A phenylalanine on a loop, with a second on the strand beside it, marked the site we are looking at. The target was ketohydroxyglutarate aldolase from Bacteroidota, possibly just one domain of it, and the binder was a nanobody. All structures and binding effects here were computed, and only experiments could confirm them.

The target's sequence was: MKSIVITISETYLGSLRTVADELSQEGLMITNLFEFGVITGCAEDDVLEKLREHKEVLSLTEESQATIPPPDSPVQ

The nanobody started as: EVQLLESGGGLVQPGGSLRLSCAASGFTIYDYLMSWVRQAPGKGPEWVSGIIVRFGVTYYARSVEGRFTISRDNSKNTLYLQMNSLRAEDTAVYYCAKEAAILDSDDEGARGHRGQGTLVTVSS

We number each chain sequentially, without an antibody scheme. Those two target rings were Phe36 and Phe34.

The first variant combined Phe55Ser and Val57Leu in CDR2 with Asp104Gly in CDR3. Phe55 had rested on the target's Ser3, Ile4, Val5 and Glu63, Val57 had met Val5 and Thr61, and Asp104 had grazed Asn32. Predicted affinity was lower than the starting design's, and no reliable pose emerged. Losing the ring was a plausible cause, though not an isolated one.

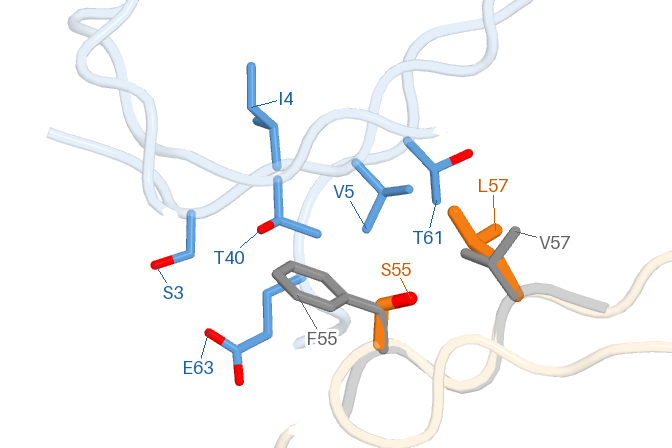
Phe55Ser and Val57Leu on the earlier pose, with old side chains gray, new ones orange, and target residues including Val5, Thr61 and Glu63 blue. The close-ups each come from a single predicted structure, whose polar contacts are dashed; the text counts only contacts that most of the models share.

Val53Ile lengthened a CDR2 side chain that had no steady target contact. Predicted binding was essentially unchanged. Isoleucine found no partner either, which probably explained the indifference, and valine stayed.

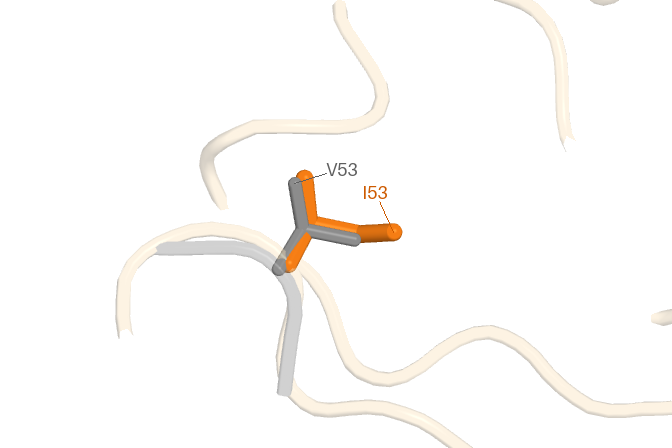
Val53Ile, with no target residue near enough to draw.

Phe55His changed only the ring lying on the target's Ser3 to Val5 and Glu63. It underperformed in silico and could not be placed with confidence. Histidine is smaller and more polar, so this strand seemed to prefer a hydrophobic cover.

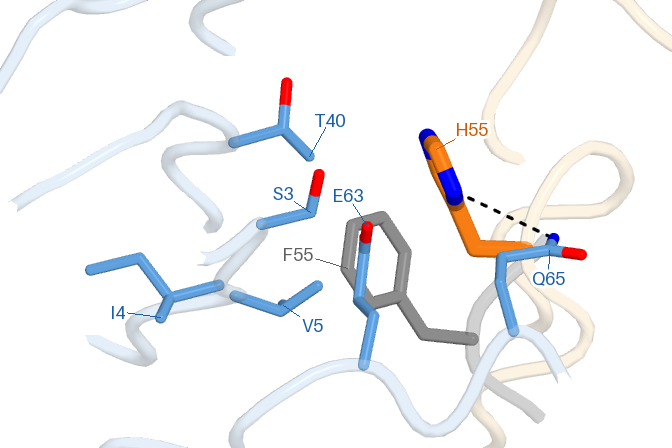
Phe55His beside the target's Ser3, Ile4, Val5 and Glu63.

Next came Leu33Ala in CDR1 with Ala101Ser, Ile102Leu and Leu103Ile in CDR3. The binder's Leu33 had touched both target phenylalanines, and Ala101 had touched Phe34. Ile102 and Leu103 had lain along target residues Asn32 to Glu35, hydrogen bonding through their backbones. The set was predicted to boost binding and became the running best.

In a shifted pose, Ser101 hydrogen bonded to the target's Asn32 and Leu33 backbone. Leu102 kept the backbone pairing with that leucine and bonded to the target's Arg17, while Ile103 reached its Ile30. The binder's Ile52 gained both phenylalanines and Glu99 gained Phe36, although Arg54 lost its bond to the target's Ser3. The new hydroxyl and the extra packing may both have contributed, but no single mutation could be credited.

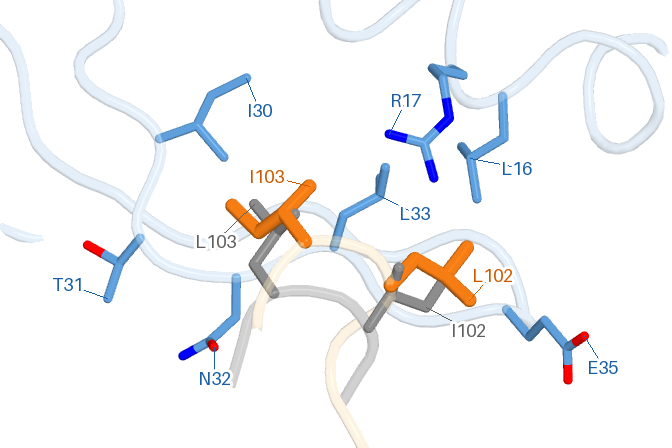
Ile102Leu and Leu103Ile near the target's Arg17, Ile30, Asn32, Leu33 and Glu35.

Glu99Val replaced the CDR3 acid resting against the target's Phe34 and Phe36. The predicted effect was positive, and the mutation was carried forward. Valine touched the same two rings, so the likely benefit was chemical: a carboxylate is costly to pull out of water, whereas a hydrocarbon sits comfortably on aromatic surfaces.

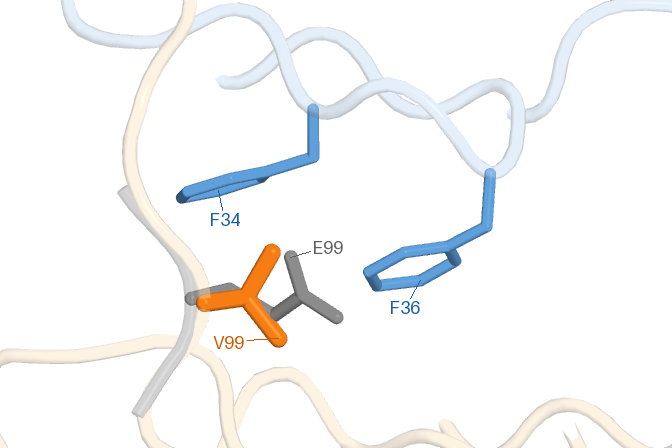
Glu99Val against the target's Phe34 and Phe36.

Ile52Trp, Leu102Gln and Ser105Leu arrived together. On the target, Ile52 had nestled among Val5, Phe34, Phe36 and Val38, Leu102 had covered Leu33 and Glu35, and Ser105 had brushed Thr31 and Asn32. Predicted affinity was far lower than the running best's, with no dependable pose. Tryptophan may have been too bulky, or glutamine too polar.

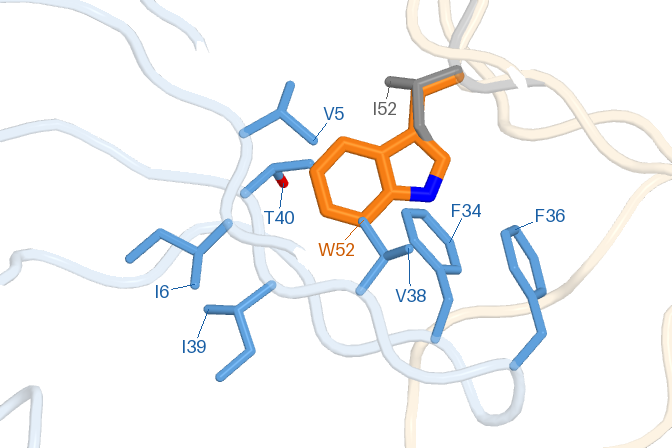
Ile52Trp on the earlier pose, among the target's Val5, Phe34, Phe36 and Val38.

Another variant carried Arg54Ser, Tyr59His, Ala100Gly and Ile103Glu. Arg54 had formed a salt bridge with the target's Glu63, and Tyr59 had bonded to its Thr7 while leaning on Phe36 and Val38. Ala100 had made only glancing contact, and Ile103 had met the target's Ile30, Asn32 and Leu33. The combination was expected to hurt badly. No trustworthy pose resulted, perhaps because a charge pair vanished while an acid entered a largely nonpolar contact.

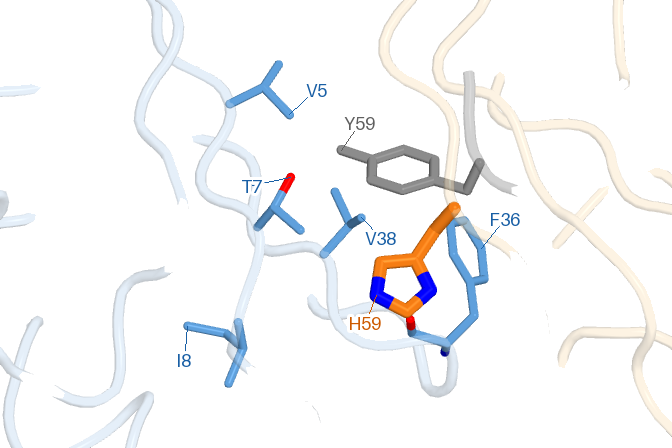
Tyr59His near the target's Thr7, Phe36 and Val38.

Phe55Tyr, Ser101Thr and Ile103Thr altered the ring over the target's Val5, the serine bonded to its Asn32, and the isoleucine beside its Ile30. This variant underperformed severely in silico, and its placement was uncertain. Adding hydroxyls at two hydrophobic contacts was one possible explanation.

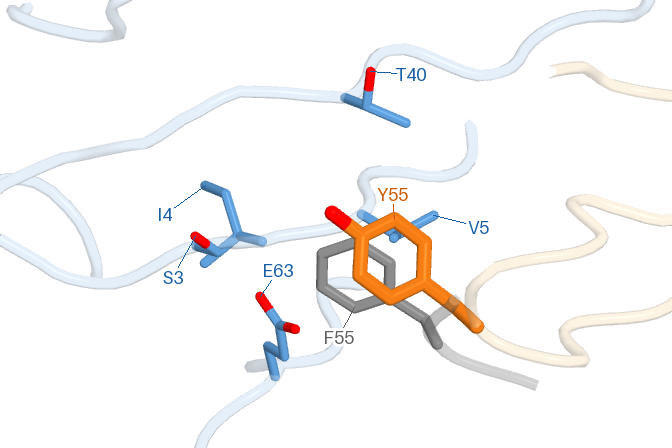
Phe55Tyr with the target's Ser3, Ile4, Val5 and Glu63.

Then came Thr28Asn, Tyr30Arg, Ala33Phe and Arg54Glu. Thr28 had lacked a steady partner, Ala33 had touched the target's Phe34, and the target's Glu63 had been grazed by Tyr30 and paired with Arg54. The predicted effect was strongly negative. Without a credible pose, we could only suspect repulsion between two glutamates, or crowding by the new ring.

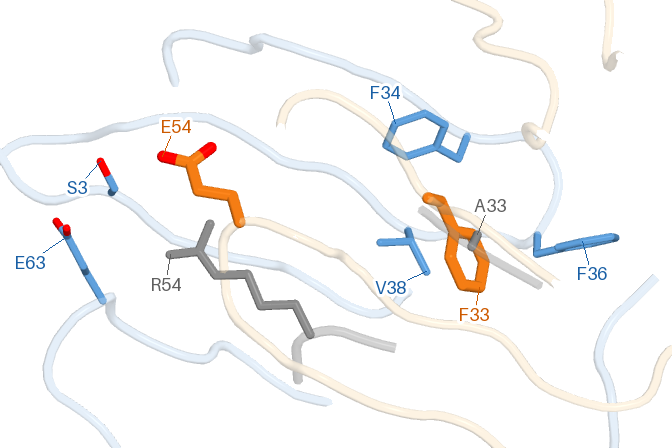
Ala33Phe and Arg54Glu near the target's Phe34, Phe36 and Glu63.

Arg54Tyr, Ser101Leu, Leu102Ile and Ile103Val changed the partner of the target's Glu63 and three residues along its Leu33 strand. They were predicted to diminish binding sharply, leaving no convincing pose. Tyrosine could not supply the positive charge, nor leucine the hydroxyl, and either loss may have mattered.

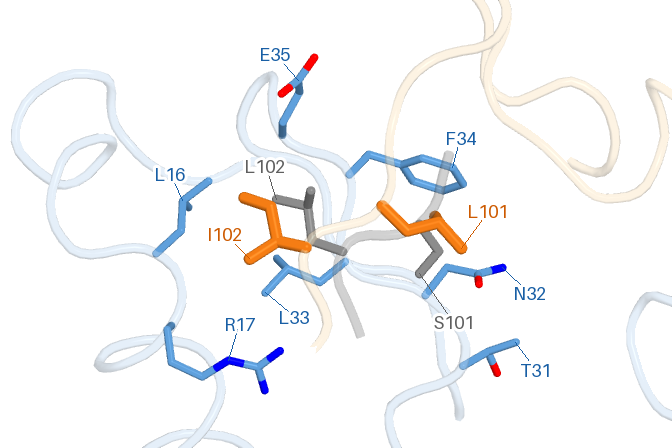
Leu102Ile and Ser101Leu beside the target's Arg17, Asn32, Leu33 and Phe34.

Ser105Pro altered a CDR3 residue that had only skimmed the target's Thr31 and Asn32. Predicted affinity was lower. Proline made no steady contact, and its constrained backbone may have disturbed the loop, since so light a touch explained little.

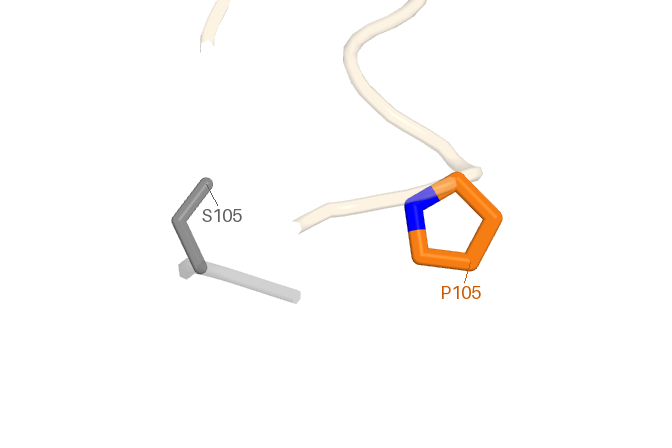
Ser105Pro, with the old binder laid onto the new pose and no target residue near enough to draw.

Next door, Asp104Asn removed the charge from a residue that had grazed the target's Thr31. It outperformed the running best in silico and took its place. Asparagine had no steady target partner, so the contacts did not explain the gain.

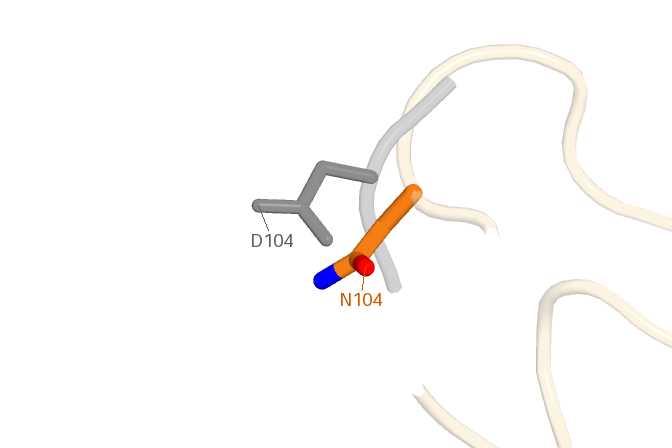
Asp104Asn, with no target residue within drawing range.

Val57Leu returned, now with Ala100Gln and Gly109Glu. Val57 had been touching only the target's Thr61, Ala100 had brushed its Leu33 and Phe34, and Gly109 had made no steady contact. Predicted affinity was higher, and all three mutations were kept. The pose shifted: Leu57 spanned the target's Val5 and Thr61, and Ile103 regained contact with its Asn32. Gln100 still made only light contact, and Glu109 none that lasted. Leucine's longer reach was a reasonable explanation, but it was never tested alone and had also appeared in the unsuccessful first variant.

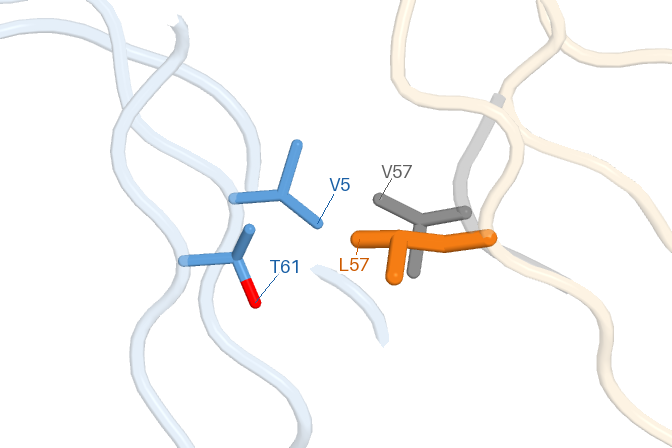
Val57Leu beside the target's Val5 and Thr61.

Ala33Leu, Ser101Ala and Leu102Ile restored three starting residues, accompanied by Val53Ile away from the contacts. Ala33 had touched the target's Phe34, while Ser101 and Leu102 had bonded to its Asn32, Leu33 and Arg17. This set was expected to hurt greatly, and it gave no reliable pose. Since Val53Ile had been neutral earlier, the reversions were the likelier cause, possibly through the lost serine hydroxyl.

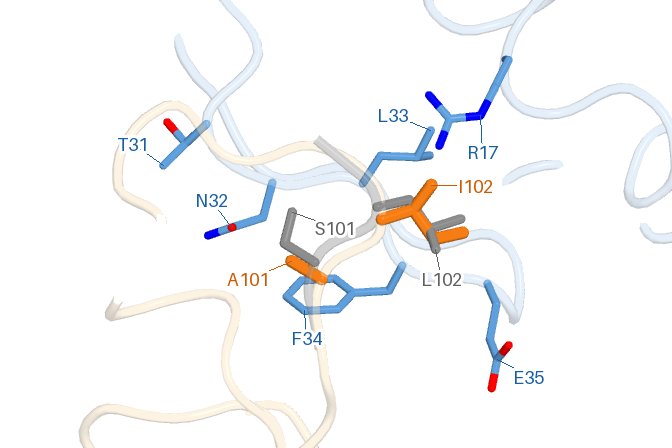
Leu102Ile and Ser101Ala near the target's Arg17, Asn32, Leu33 and Glu35.

Gln100Tyr put a ring where glutamine had lightly touched the target's Leu33 and Phe34. Predicted affinity was much lower. Tyrosine grazed the same residues, so the contacts offered no explanation; its rigid bulk may have suited the loop poorly.

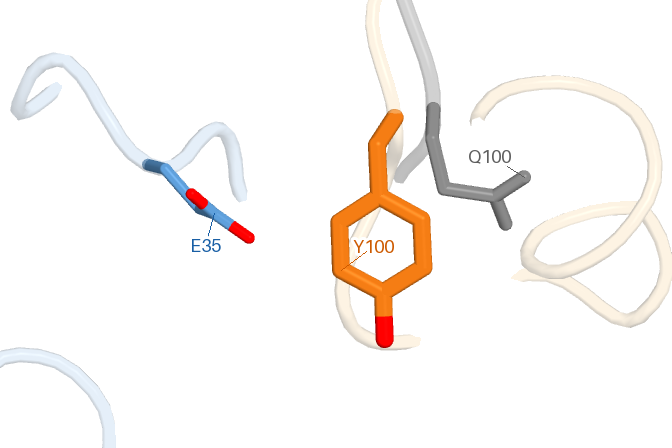
Gln100Tyr near the target's Glu35.

Val99Glu returned the acid to the position against the target's Phe34 and Phe36. The predicted effect was negative. Both rings remained in contact, and the binder's Asn104 even gained a hydrogen bond to the target's Thr31 backbone. Tested in both directions, this swap suggested that the rings preferred a nonpolar neighbor.

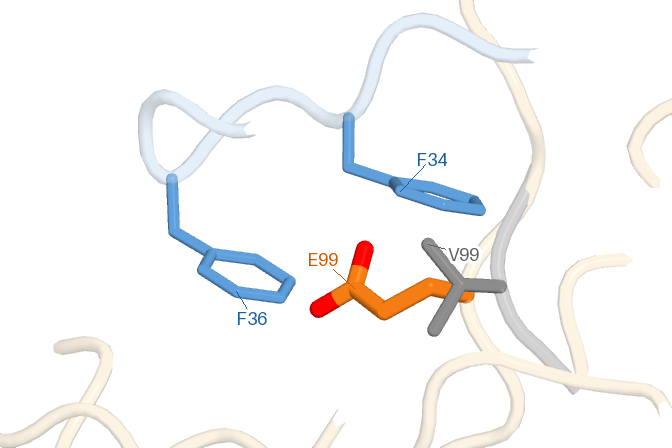
Val99Glu against the target's Phe34 and Phe36.

Ile103Leu moved the branch point of a side chain lying along the target's Ile30, Thr31, Asn32 and Leu33. It underperformed the running best in silico. Leucine lost Thr31 while keeping the others, so shape probably mattered here as well as hydrophobicity.

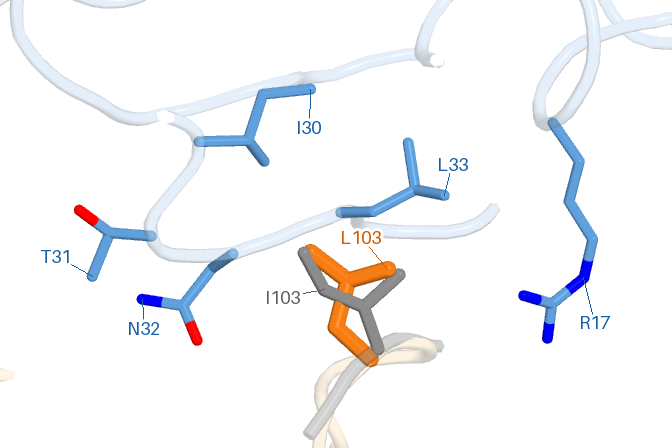
Ile103Leu beside the target's Arg17 and Ile30 to Leu33.

Phe55Tyr, Tyr59Asn, Val99Thr and Ser101Ala spanned the interface. On the target, Phe55 had covered Ser3 to Val5 and Thr61 to Glu63, Tyr59 had engaged Thr7, Phe36 and Val38, Val99 had met both phenylalanines, and Ser101 had bonded to Asn32 and Leu33. The variant was predicted to diminish binding greatly, and its pose was unresolved. Disturbing packing and hydrogen bonds together was the probable cause.

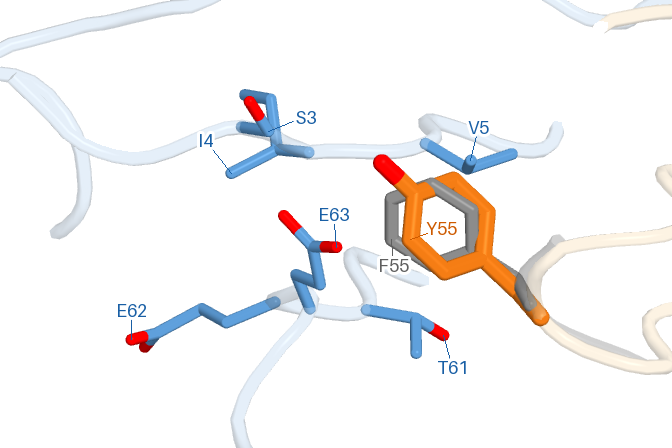
Phe55Tyr on the earlier pose, over the target's Ser3 to Val5 and Thr61 to Glu63.

The overall best therefore carried Leu33Ala, Val57Leu, Glu99Val, Ala100Gln, Ala101Ser, Ile102Leu, Leu103Ile, Asp104Asn and Gly109Glu. It far outperformed the starting design in silico, with a confidently modelled interface.

Its sequence was: EVQLLESGGGLVQPGGSLRLSCAASGFTIYDYAMSWVRQAPGKGPEWVSGIIVRFGLTYYARSVEGRFTISRDNSKNTLYLQMNSLRAEDTAVYYCAKVQSLINSDDEEARGHRGQGTLVTVSS

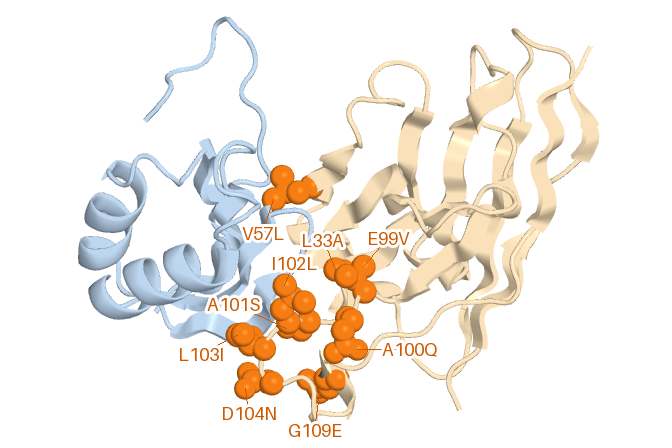
The whole final complex, with the target pale blue, the binder pale orange, and side chains that differ from the start as orange spheres.

So what did this target want? The predictions favored nonpolar cover for its Phe34 and Phe36, supplied by the binder's Ala33, Trp47, Ile52, Tyr59 and Val99, with Phe55 and Leu57 over the target's Val5 and Thr61. Along the target's Ile30 to Glu35, they favored a small hydrogen-bonding serine at binder position 101, a backbone-paired leucine at 102, and a beta-branched isoleucine at 103. Polar contacts completed the modelled interface, joining the binder's Tyr59, Arg54 and Arg62 to the target's Thr7, Glu63 and Glu10, respectively.

In the binder, the predictions preferred asparagine to aspartate at 104, and argued against histidine at 55, glutamate at 99, tyrosine at 100, leucine at 103 and proline at 105. More tentatively, because those mutations came in groups, they discouraged added bulk at 33 or 52, polar side chains at 102 or 103, and giving up Arg54, Tyr59 or Ser101.